# Fitting a helical minibinder to a plasmid stabilization protein

How can a binder cover a nonpolar patch while also accommodating the charges around it? This site on a bacterial plasmid stabilization protein poses that problem: leucine, isoleucine and valine side chains from its helices and a strand lie beside acidic side chains and a short loop.

Target sequence: MYTIVVSHSAEKDLERLPNAILKRVVIAIDGLASEPRPSGCKKLKGEKEQLYRVRIGDYRIIYMIADKIQVVDIRRIRHRKEVYE

The binder has 65 residues and meets the site with helices 1 and 3.

Starting design: EEERRARREAFRGVLELIRILSSPSISKAEAKARAEEIYKKYKPIFEKYGKFFRRLFRRILKMAQ

Computed backbone of the complex, before any changes:
């Protein structure tokens, strides 16, 4: 099982989430502990780190996987339209 | 790394809350009582390095009202 670490940036992102999506996002983050590469995850190209994203509604959870130490580091939680801005 | 461990434990408390609130067979009064027990269990962690997770816990509990 992987250890979940929530970055300070992701903490701020969680506080800004609408109530309608908050519980779904927290549950999805927890699920990464047992399956860090769930169906529908996508590896982000061009990154030096192993960065992935999963979609929850209109939001993306952006996280890093460190397999050797079995850590999932939650980096950002962004609205999909924020990526285009 | 005491702070990182404390923050991981605080997150676990939030997850326990969500599991209780998501149970379809628990009454609103039972869910509130169980939430208070969870808060007491994690209160030392919340106060030490888990202030964000304490706010998140309270927000989720308020949403269930």

All structures and binding effects here come from a computer model, not from measurement. Each round edits the parent, the best design so far, which stays in place unless the variant outranks it.

## The nonpolar patch and its rim

Round 1 combines F11P and L56F. On binder helix 1, F11 rests against target I4, V26 and I29, while L56 on helix 3 touches target L22. The variant comes out far behind in the prediction, and the model cannot place it reliably. Proline probably disturbs the helix as well as removing the ring, though the two edits are not separated.

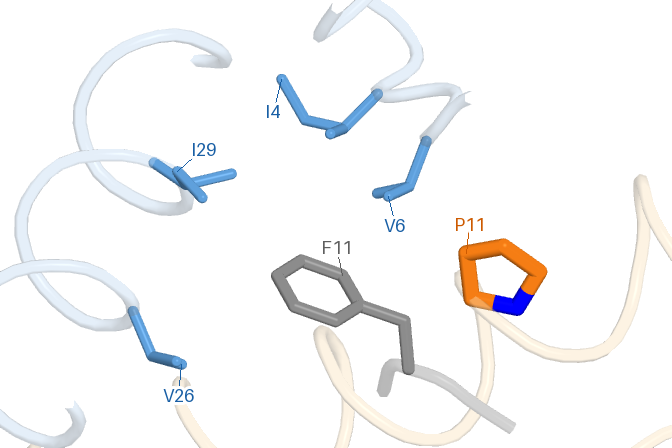
F11P with target I4, V6, V26 and I29; in close-ups the old side chain is gray, the new one orange and target residues blue. Dashes in these pictures mark polar contacts in a single prediction; the text counts only contacts that most of the models share.

Round 2 makes L15M, F52A and R59K. Binder L15 touches target D30, and F52 covers target E11, L14 and E15. Binder R59 leans on target L22 and hydrogen-bonds to target N19 and the backbone of L14, E15 and L17. Predicted binding is reduced, with no dependable arrangement of the complex. Lysine may be unable to reproduce arginine's spread of hydrogen bonds, but the loss cannot be assigned to one edit.

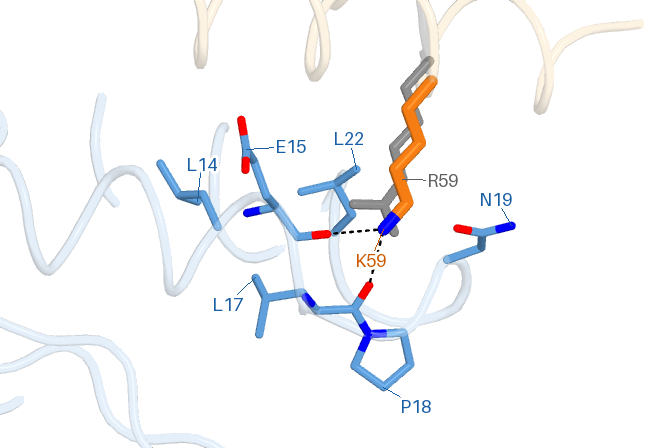
R59K beside target L14, E15, L17, P18, N19 and L22.

Round 3 takes F52A alone, removing the ring that lies over target E11, L14 and E15. The predicted effect is positive, and the variant becomes the parent. Alanine still touches both glutamates. Elsewhere, binder I18 reaches target K23, and binder R7 trades polar contacts with target H8 and E11 for packing. Perhaps a bulky ring is a poor neighbor for two carboxylates that favor water. The setback in round 2 now points toward the other edits.

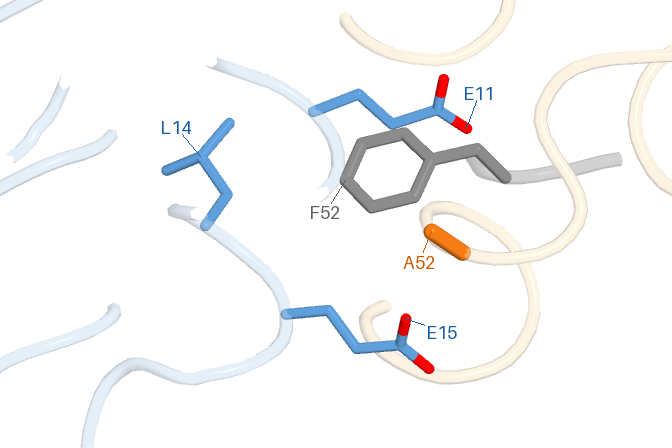
F52A with target E11, L14 and E15.

Round 4 isolates L15M, at the leucine touching target D30. This design is predicted to bind more weakly. Methionine keeps that contact and adds target V26, so the contacts do not explain the loss.

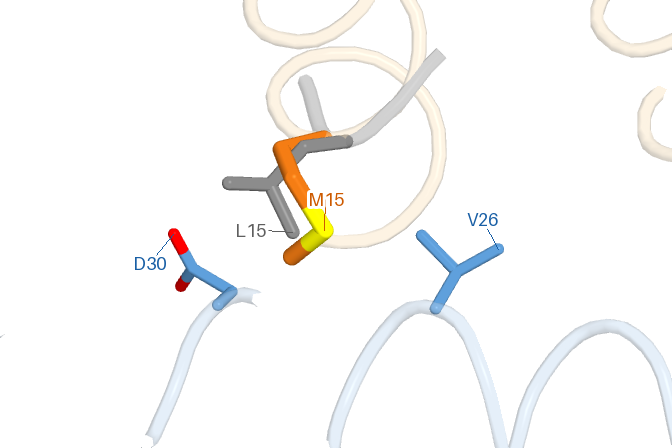
L15M near target V26 and D30.

## The aromatic side chains

Round 5 introduces F53R, where the binder's ring meets target V6, E11 and L14. Predicted binding is sharply reduced, and no convincing complex emerges. Although arginine could in principle pair with the glutamate, it likely pays heavily for bringing charge against valine and leucine.

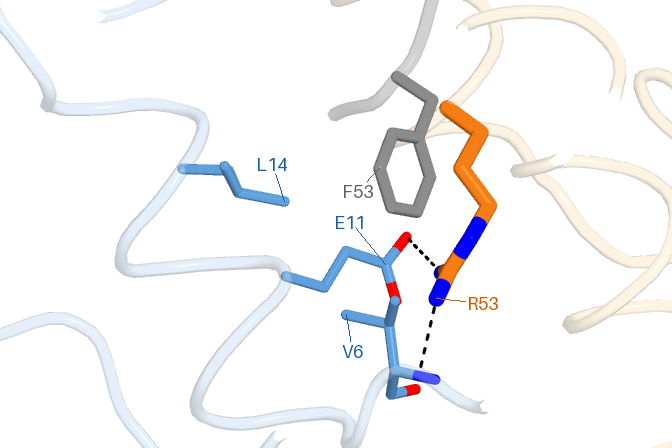
F53R with target V6, E11 and L14.

In round 6, F11V shrinks the side chain that spans target I4, V6, V26 and I29. By the model, the variant is much less likely to bind, and its position on the target is unresolved. Nonpolar character alone appears insufficient: valine probably cannot fill the space between the target's strand and helix.

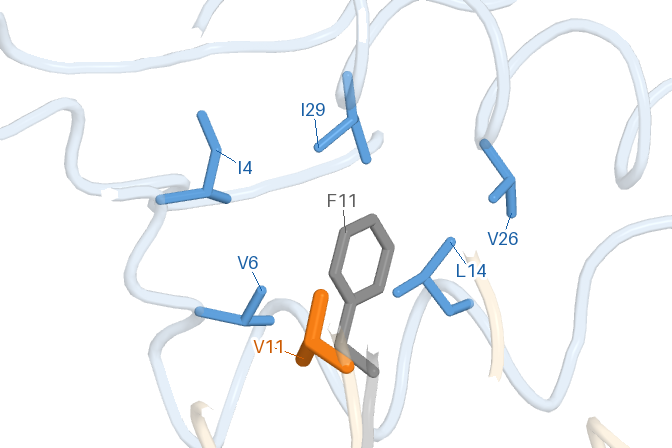
F11V among target I4, V6, L14, V26 and I29.

## The target's strand and helical face

Round 7 pairs R8V with L56I. Binder R8 touches target T3, and L56 now contacts target L14, E15 and L22. The pair comes out ahead in the prediction, and both edits are carried forward. The valine sits against target V5, the isoleucine keeps leucine's partners, and binder L15 gains target V26. A better nonpolar fit is plausible at either edited position, but neither can be credited alone.

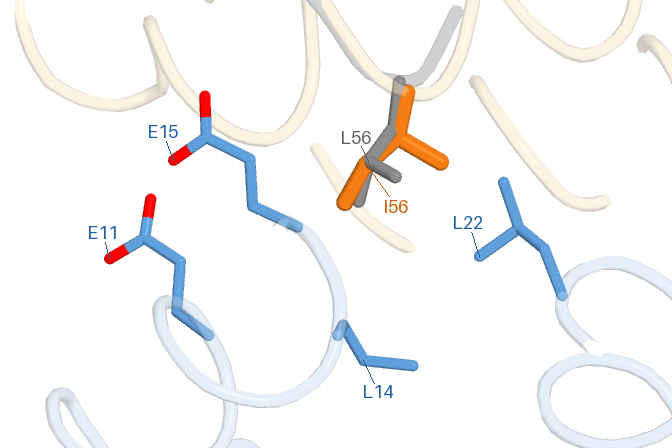
L56I with target E11, L14, E15 and L22.

Round 8 reverses a charge with R4D, where the arginine lies along target V5. The predicted effect is negative. Aspartate makes no lasting target contact, and binder I18 loses target K23. Shorter reach may matter, as may added negative charge facing a site with several acidic residues.

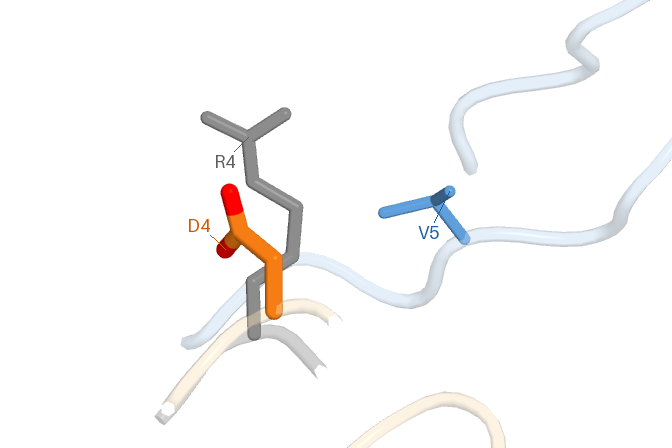
R4D beside target V5.

Round 9 brings in two tyrosines, L15Y and F53Y. The leucine touches target V26 and D30, and the phenylalanine touches target V6, E11 and L14. The variant falls behind the parent in the prediction. Binder Y15 adds target I27, while Y53 hydrogen-bonds to target E11 but leaves V6 and L14. Binder R7 gains a salt bridge to target E11, and binder R19 loses its bridge to target D30. The new contacts may not repay the lost ones, though either tyrosine could be responsible.

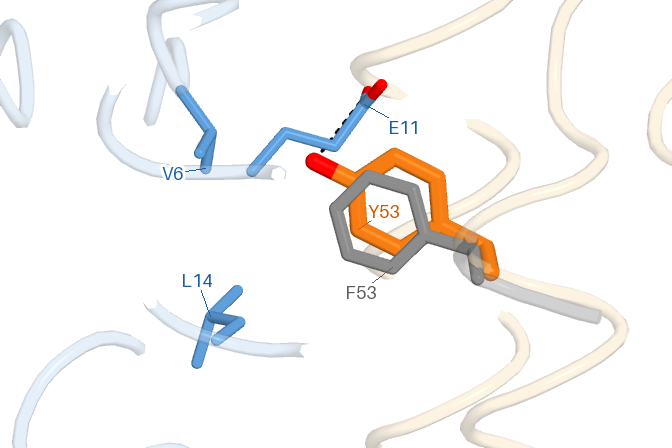
F53Y with target V6, E11 and L14.

## The target's loop and the flanks of the site

Round 10 makes R59P, at the arginine that hydrogen-bonds to target N19 and the backbone of E15 and L17. The design is predicted to bind far more weakly, and the model finds no trustworthy placement. Proline cannot donate those hydrogen bonds and probably also distorts helix 3.

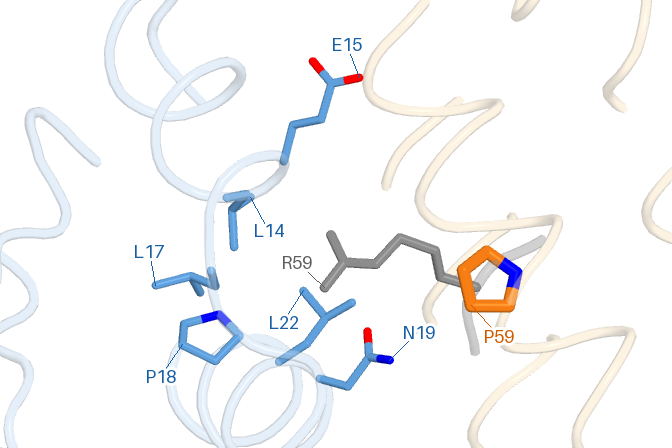
R59P, laid onto the parent's pose, with target L14, E15, L17, P18, N19 and L22.

Round 11 joins R4H and I56M. Binder R4 contacts target V5, and I56 sits among target L14, E15 and L22. Predicted binding is reduced. Histidine has no stable partner on the target, whereas methionine retains isoleucine's neighbors. The cost could lie in the lost strand contact or in ordering a more flexible side chain.

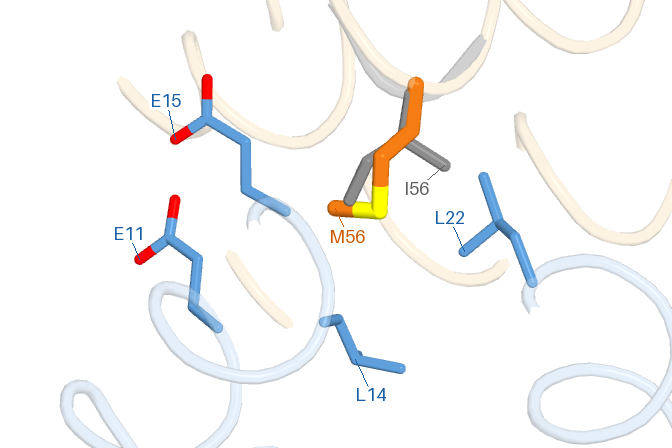
I56M with target E11, L14, E15 and L22.

## Along the target helix bearing D30

Round 12 tries L15R, replacing the leucine against target V26 and D30. This variant is predicted to bind more tightly and becomes the parent. Arginine touches target I4 and forms a salt bridge with D30. Binder R7 also bridges to target E11, while binder R4 leaves target V5, so that contact seems dispensable. Since methionine did not help here, charge pairing is a likelier explanation than length alone.

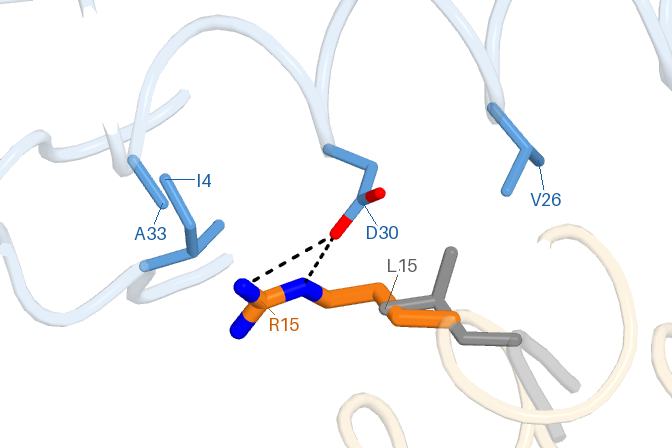
L15R with target I4, V26, D30 and A33.

One turn along the binder helix, round 13 makes I18D, where isoleucine contacts target K23, V26 and I27. The predicted effect is strongly negative. Aspartate keeps only the lysine contact, and binder R15 loses target I4. A carboxylate is probably costly beside valine and isoleucine, even with a positive charge nearby.

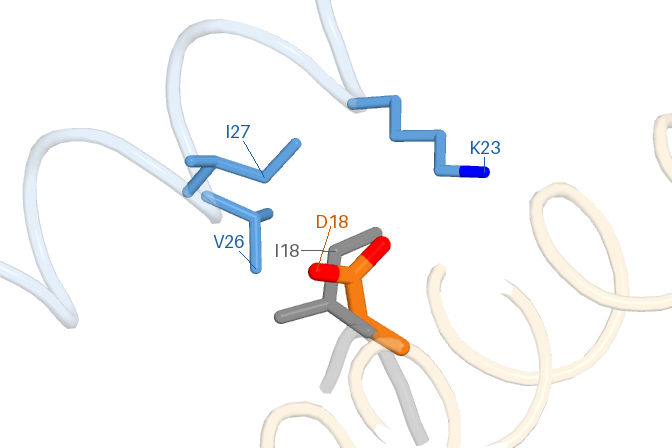
I18D near target K23, V26 and I27.

## The glutamates and the neighboring nonpolar surface

Round 14 replaces three arginines through R7L, R19N and R55K. Binder R7 hydrogen-bonds to the target backbone at V6 and S7, touches H8 and pairs with E11. Binder R19 and R55 form salt bridges with target D30 and E15, respectively. The variant comes out far behind in the prediction, without a well-defined binding mode. Removing so much charge complementarity is a likely cause, but each arginine's share is unknown.

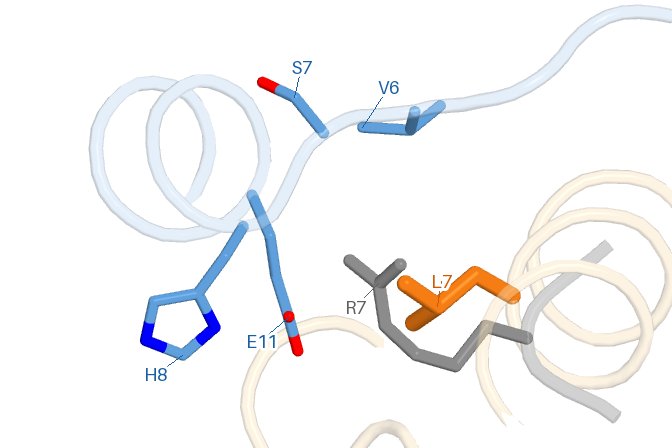
R7L with target V6, S7, H8 and E11.

Round 15 makes F53E, at a ring that now touches target V6 and E11. The model rates this design less likely to bind. The new glutamate loses the valine contact and lies close to the like charge of target E11. Repulsion may contribute, but arginine also lost here, suggesting a preference for a nonpolar side chain over either charge.

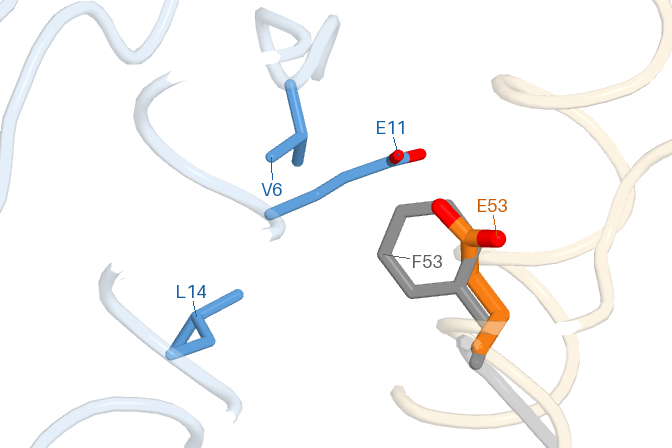
F53E with target V6, E11 and L14.

Round 16 combines E1S, I18A and I60L. Binder E1 has no persistent target contact, I18 touches target K23, V26 and I27, and I60 touches target L22. Predicted binding is improved, and all three edits are kept. Serine stays off the interface, alanine retains target V26 and I27, and leucine reaches target K23 as well as L22. Binder F11 gains target L14. Unlike aspartate, alanine preserves the nonpolar contacts, and the helices may settle better, but no single edit can claim the gain.

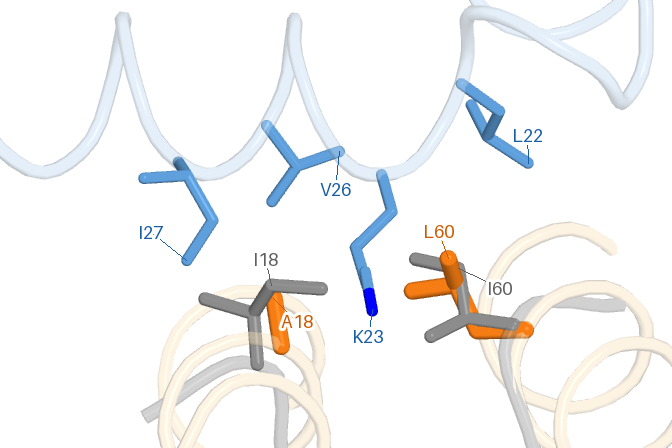
I18A and I60L with target L22, K23, V26 and I27.

## The interface as a whole

The best design is that of round 16, which carries E1S, R8V, L15R, I18A, F52A, L56I and I60L and comes out far ahead of the start in the prediction.

Final design: SEERRARVEAFRGVRELARILSSPSISKAEAKARAEEIYKKYKPIFEKYGKAFRRIFRRLLKMAQ

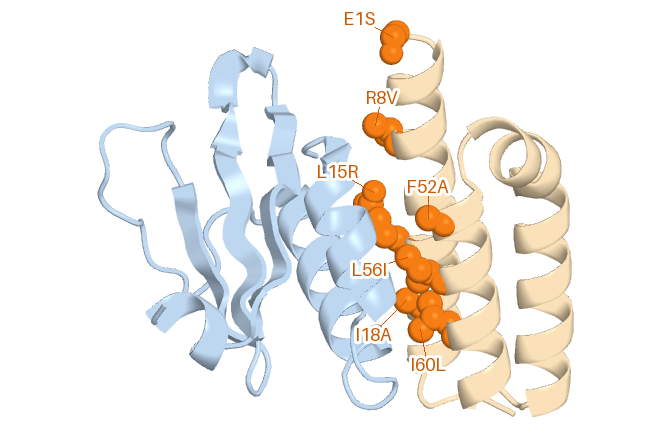
The final complex, with the target pale blue, the binder pale orange and side chains that differ from the start as orange spheres.

The predictions favor a nonpolar center built on two phenylalanines: binder F11 against target I4, V6, L14 and I29, and binder F53 against target V6 and E11. Around them, the favored design has alanine at binder positions 52 and 18, and aliphatic I56 and L60 over target L22. Of these surrounding choices, only A52 is tested alone.

At the rim, the predictions favor arginines: binder R7 for target E11, R55 for target E15, and R15 and R19 for target D30. Binder R59 supplies hydrogen bonds to target N19 and the nearby backbone.

By the model, the things to avoid are proline in the contacting helices, a small side chain at binder position 11, either charge at 53, aspartate at 4 or 18, methionine at 15, and stripping away the rim arginines together. Extra contacts alone do not ensure better predicted binding; each side chain has to suit the chemistry it faces.